Binder mutations at a HutD family protein

A lone tryptophan stands out among the residues of this site, which is built mostly from strands of a HutD family protein from Streptococcus suis. The binder is an 89-residue minibinder. All structures here are computed, as is each judgment that a mutation strengthens, weakens or preserves binding.

Target sequence: MIEVEQIRTGIHSSALPSMIEVEQLKTSDYQETSWSGGRTTQLYLFPTQSSYGERNFQFRLSTASMDTEQSTFTSLPSYHRILLSLDKTIVLQDMNSGEQVTLAPYHIHRFEGEQAIQCLGKAQDFNIIFDDSVQADLQVMDENNWVVECGDDFQFIVI

Starting binder sequence: MFFLIILIALDGKKFILVIIRRNPKKIKIKLKKEDDDDDDEDVYVVEIELPDGKWVKIYIYKDKKTGKYSVDVEASPGVRVRVIILEND

At the start, binder strands 2, 3 and 7 pair with target strands through their backbones, while strands 1 and 2 lay hydrophobic side chains on the target's Phe59, Leu61 and Phe126. Each variant is made from the best design so far, the reference, and compared with it.

1. We mutate binder asparagine 23 to aspartate and isoleucine 27 to leucine. Asn23 grazes target Gln135, while Ile27 packs against target Cys150 and pairs with its backbone. With both in the sequence, predicted affinity is about unchanged, so the reference stands. Asp23 remains peripheral, and Leu27 keeps the backbone bond but loses the packing, which suggests the exact fit is not critical.

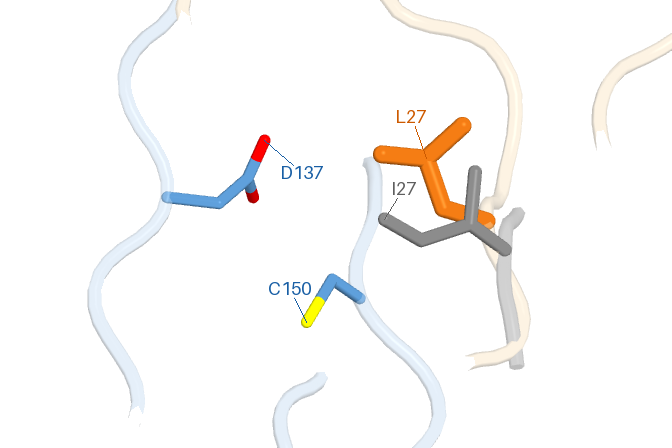
Binder isoleucine 27 to leucine near target Asp137 and Cys150, with the old side chain gray, the new one orange and target residues blue. Each close-up shows one of several predicted models, with close polar atoms joined by dashes; the description keeps to bonds found in a majority of the models.

2. Serine 76 goes to asparagine and glycine 78 to alanine, in a binder loop that brushes the target between Leu16 and Ser18. Computed affinity falls relative to the reference. Ala78 packs on target Ser18 and Asn76 finds no stable partner, while binder strand 7 loses packing on target Met19, Glu21 and Tyr44. The loop may need glycine's flexibility, though either mutation could be responsible.

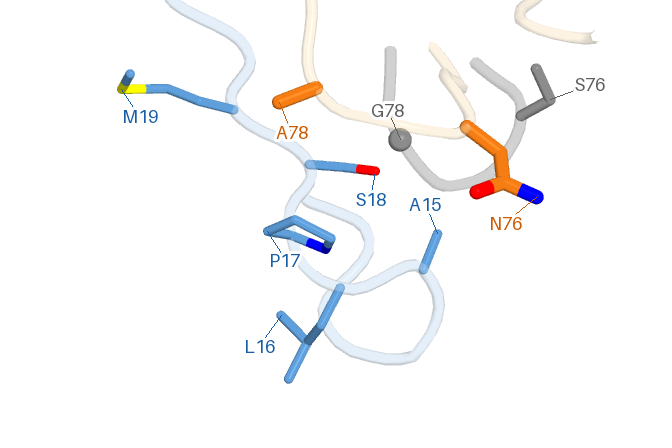
Binder glycine 78 to alanine and serine 76 to asparagine, beside target Ala15 through Met19.

3. Next come isoleucine 8 to leucine and leucine 31 to tyrosine. Ile8, on binder strand 1, rests on target Phe126; Leu31, on strand 3, lies against target Met141 and Asp142 and pairs with the backbone of Trp146. This variant is predicted to bind more tightly and becomes the reference. Both new residues keep those partners, and hydrogen bonds appear from binder Arg22 to the backbone of target Ser133 and from binder Val73 to that of target Arg8 and Gly10. Tyrosine's ring and hydroxyl plausibly suit a partly greasy, partly polar patch, but its contribution cannot be separated from Leu8's.

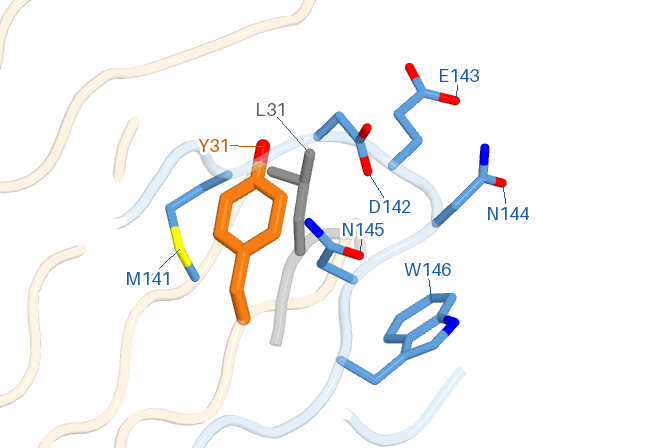
Binder leucine 31 to tyrosine, with target Met141 through Trp146.

4. We change arginine 21 to lysine and valine 73 to glutamine. Binder Arg21 pairs with the backbone of target Gln135 and makes a salt bridge to Asp137; Val73 packs on target Ile20 and bonds to the Arg8 and Gly10 backbone. The model shows a large regression. Lys21 still pairs with Gln135 and packs on it and target Phe154, but the salt bridge is gone. Gln73 touches Ile20 without the backbone bonds. Lysine's shorter reach and a polar amide against a hydrophobic neighbor are both plausible costs.

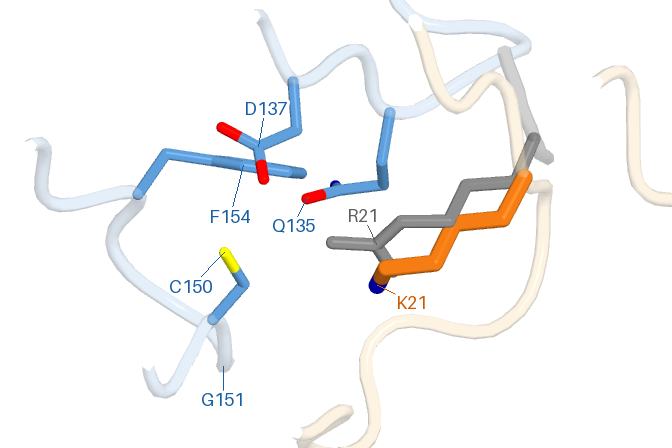
Binder arginine 21 to lysine, among target Gln135, Asp137, Cys150, Gly151 and Phe154.

5. Binder proline 77, which sits on target Ser14, becomes phenylalanine, and valine 81 becomes tyrosine. Val81, on strand 7, packs on target Ile20 and pairs with the backbone of Met19 and Glu21. Together the mutations are a setback for predicted binding. Phe77 has no lasting contact, and Tyr81 turns to target Thr9 and Val22, giving up Ile20 and the Met19 bond. The ring may be too bulky here, although losing the proline could also unsettle the preceding loop.

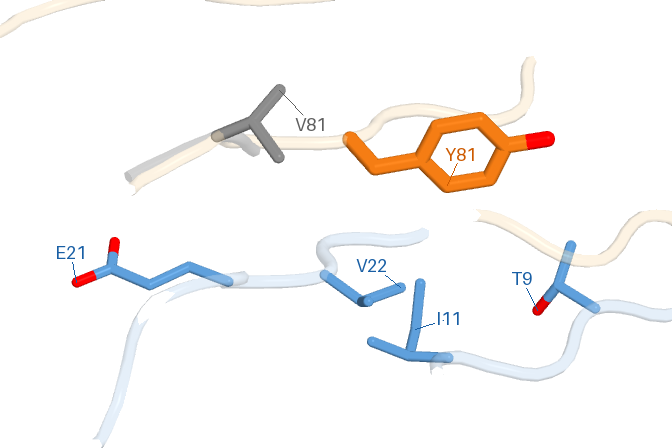
Binder valine 81 to tyrosine, with the old binder overlaid on the new pose, near target Thr9, Ile11, Glu21 and Val22.

6. Phenylalanine 3 goes to tyrosine and aspartate 89 to asparagine. Phe3 has no regular target partner, while Asp89, the binder's last residue, packs on and hydrogen-bonds to target Thr27. For this variant the modelled interface binds better, and both mutations carry forward. Tyr3 is still out of contact, Asn89 now lies on target Tyr30, and binder Tyr31 adds packing on target Asn144. A neutral amide may sit more comfortably against a ring than a carboxylate would, but an indirect effect of Tyr3 remains possible.

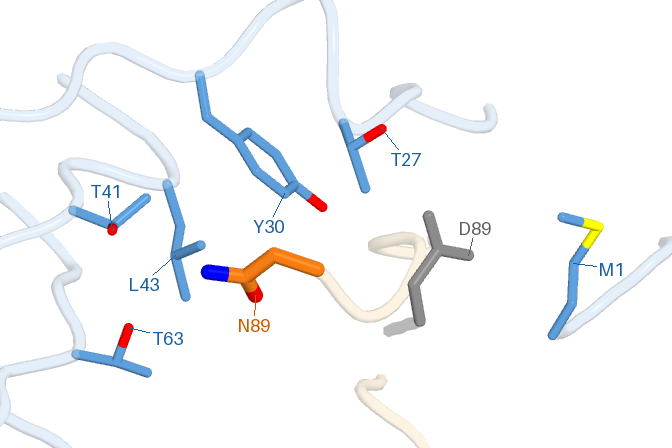
Binder aspartate 89 to asparagine, with target Met1, Thr27, Tyr30, Thr41, Leu43 and Thr63.

7. We mutate leucine 10 to glutamate and isoleucine 27 to lysine. Binder Leu10 packs on target Leu86 and Tyr106, and Ile27 holds target Cys150. Once both are in place, expected affinity is far lower. Glu10 only skims target Ile2, and Lys27 loses both packing and backbone pairing with Cys150. Binder strand 1 also appears to slip, with Tyr3 and Ile5 replacing Leu4 and Ile6 on target Phe59 and Leu61. Each mutation puts a charge at a hydrophobic contact, and this variant alone cannot apportion the loss.

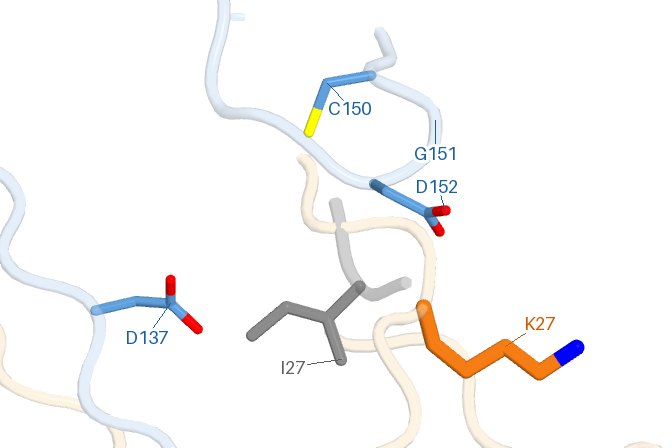
Binder isoleucine 27 to lysine, beside target Asp137, Cys150, Gly151 and Asp152.

8. Binder leucine 4, which packs on target Phe59, becomes isoleucine, and lysine 26, a loop residue at the fringe of target Cys150 to Asp152, becomes proline. Computed affinity roughly matches the reference, which stays. Ile4 keeps Phe59 and Pro26 remains marginal, so neither seems to disturb anything essential.

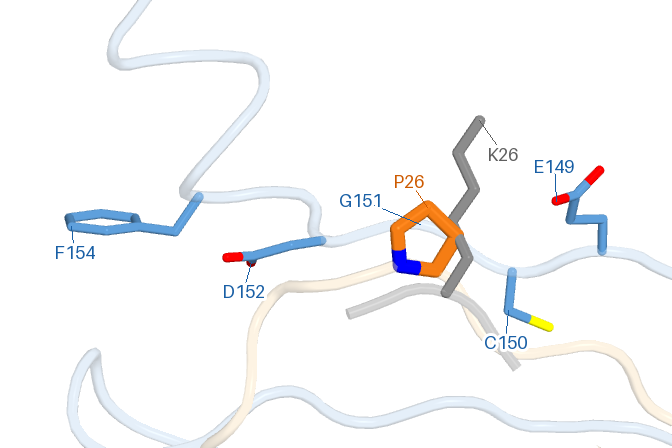
Binder lysine 26 to proline, with target Glu149 through Asp152 and Phe154.

9. Now lysine 26 goes to isoleucine and valine 81 to phenylalanine, changing the binder's light contact near target Cys150 and its packing on target Ile20. This variant is predicted to bind much more loosely. Phe81 retains valine's contacts, and Ile26 packs on Cys150, while binder Ile27 and Ile29 lose their packing on target Cys150 and Val148. Ile26 may be displacing strand 3. Alternatively, both variants with a ring at 81 fare poorly, which hints at crowding, though Phe81's contacts do not show it.

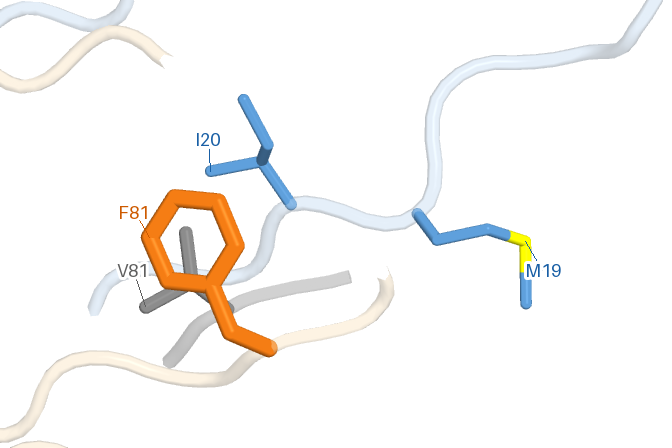
Binder valine 81 to phenylalanine, beside target Met19 and Ile20.

10. We combine leucine 4 to isoleucine with asparagine 23 to aspartate, at the binder's contact with target Phe59 and its faint one with Gln135. The prediction is essentially no change, and neither is kept. Both contacts persist as before. Binder Arg22 loses its bond to target Ser133, apparently at little cost.

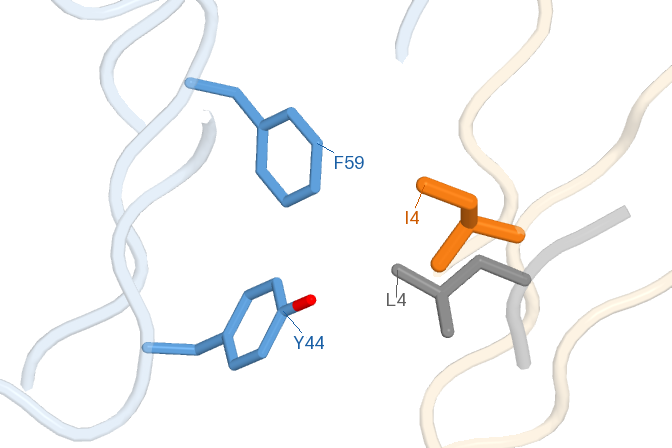
Binder leucine 4 to isoleucine, with target Tyr44 and Phe59.

11. Leucine 4 to isoleucine, at target Phe59, is paired with valine 71 to glutamine on binder strand 6, where valine scarcely reaches target Val4, Gln6 and Ile7. The pair is about neutral for predicted binding and is not adopted. Ile4 stays on Phe59, and Gln71 only grazes target Val22 and Gln24, probably too lightly for its polarity to matter.

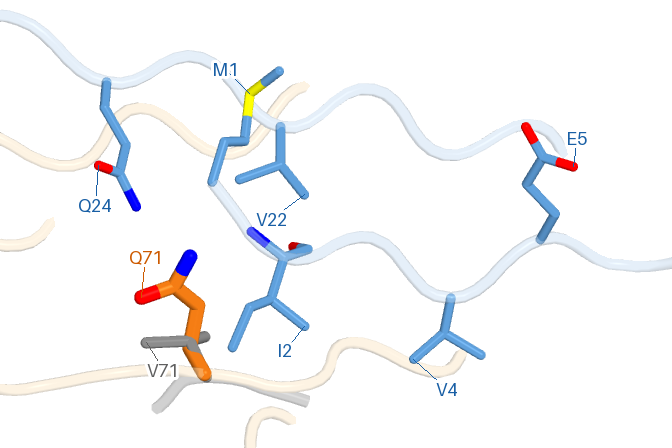
Binder valine 71 to glutamine, near target Met1, Ile2, Val4, Glu5, Val22 and Gln24.

12. This variant joins leucine 4 to isoleucine with leucine 10 to glutamate, replacing the binder side chains on target Phe59 and on Leu86 and Tyr106. The modelled interface binds about as well, leaving the reference in place. Glu10 hydrogen-bonds to the backbone of target Met1 and packs on Ile2. Strand 1 slips again: Ile4 loses contact, while binder Tyr3 takes target Phe46 and Phe59, and Ile5 takes Leu61. One hydrophobic arrangement seems able to replace another, making Lys27 the likelier cause of the loss in variant 7.

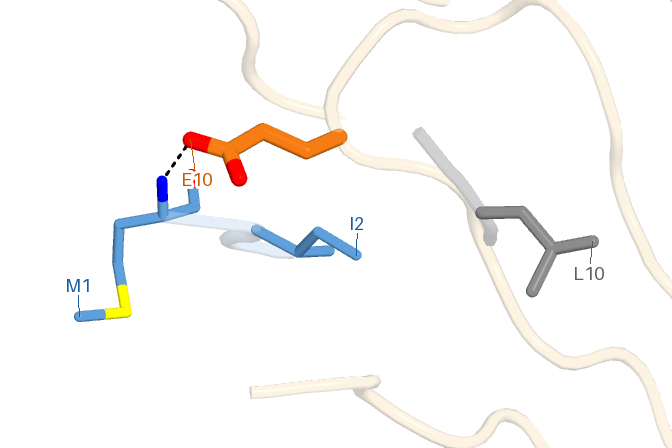
Binder leucine 10 to glutamate, with the old binder overlaid on the new pose, beside target Met1 and Ile2.

13. Binder serine 70 goes to arginine and serine 76 to glycine; the serines lightly touch target Glu5 and Ser18, respectively. With both in the sequence, expected affinity is much the same, and the reference holds. Arg70 forms no salt bridge with Glu5, and Gly76 stays marginal. Binder Pro77 and Gly78 pick up contacts with target Leu16 and Pro17, without evident benefit.

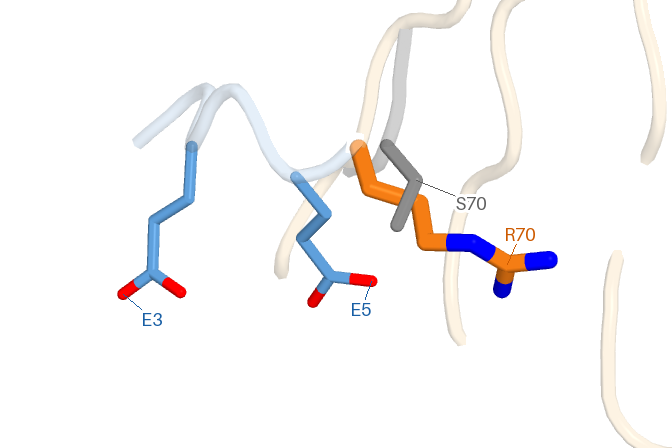
Binder serine 70 to arginine, near target Glu3 and Glu5.

14. We mutate isoleucine 16 to phenylalanine and glycine 67 to glutamate. Ile16, on binder strand 2, packs on target Leu84 and Phe126, while Gly67 just reaches target Met1. Computed affinity decreases. Phe16 lies instead on target Leu86, Tyr106 and Val140, Glu67 has no steady partner, and binder strand 1 shifts, taking Leu8 off Phe126. The ring may not fit where isoleucine did, though replacing the glycine could also strain the binder.

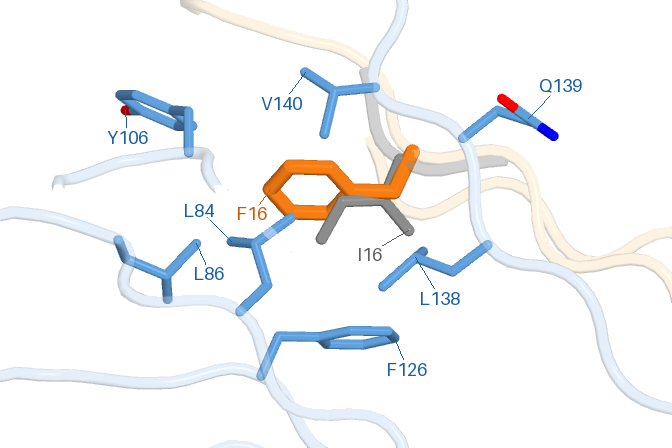
Binder isoleucine 16 to phenylalanine, among target Leu84, Leu86, Tyr106, Phe126 and Leu138 through Val140.

15. Leucine 17 becomes alanine and isoleucine 19 becomes leucine, both on binder strand 2. Leu17 packs on target Gln139 and Met141 and pairs with the Gln139 backbone; Ile19 pairs with target Asp137. The variant is predicted to bind more loosely. Neither new residue holds a stable target contact. Less bulk at 17 and the loss of a strand-favoring beta branch at 19 could each loosen the pairing.

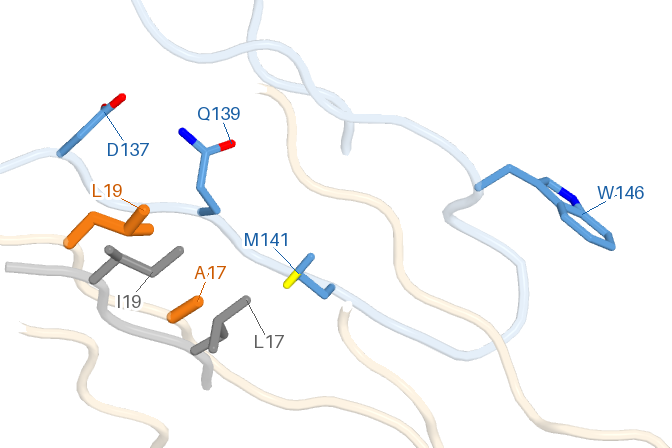
Binder leucine 17 to alanine and isoleucine 19 to leucine, with target Asp137, Gln139, Met141 and Trp146.

The best design overall is variant 6, carrying Tyr3, Leu8, Tyr31 and Asn89. It has a confidently modelled interface and is predicted to bind far better than the starting binder.

Final binder sequence: MFYLIILLALDGKKFILVIIRRNPKKIKIKYKKEDDDDDDEDVYVVEIELPDGKWVKIYIYKDKKTGKYSVDVEASPGVRVRVIILENN

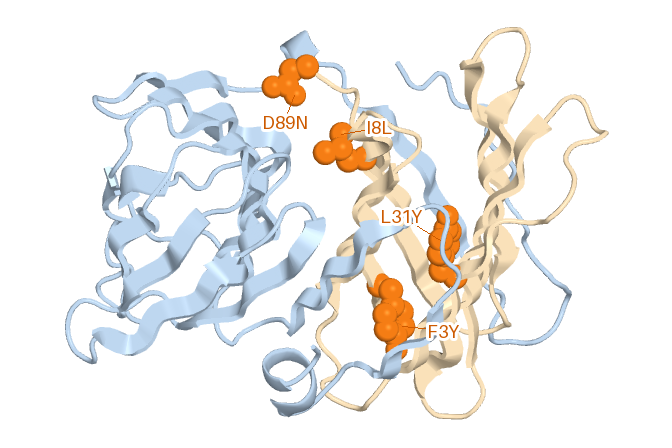
The final complex, with the target pale blue, the binder pale orange and side chains that differ from the start as orange spheres.

The predictions favor a binder that pairs with three target strand segments: Gln135 to Met141, Trp146 to Cys150, and Met19 to Leu25. Target Phe59, Leu61, Leu84 and Phe126 want hydrophobic cover, supplied by binder positions 4, 6, 8, 16, 18 and 20, with some freedom in how strand 1 sits. The favored design keeps leucine at 17, isoleucine at 16 and 19, an aliphatic residue at 27, and valines at 73 and 81 against target Ile20. It has Arg21 for target Asp137, Tyr31 by target Met141 and Asp142, and Asn89 on target Tyr30.

Binder positions 23, 70 and 71 look tolerant. Because mutations came in pairs, the cautions are inferences: the predictions argue against rings at 16 and 81, lysine at 21 or 27, glutamine at 73, isoleucine at 26, trimming Leu17, and adding bulk to the loop from 76 to 78.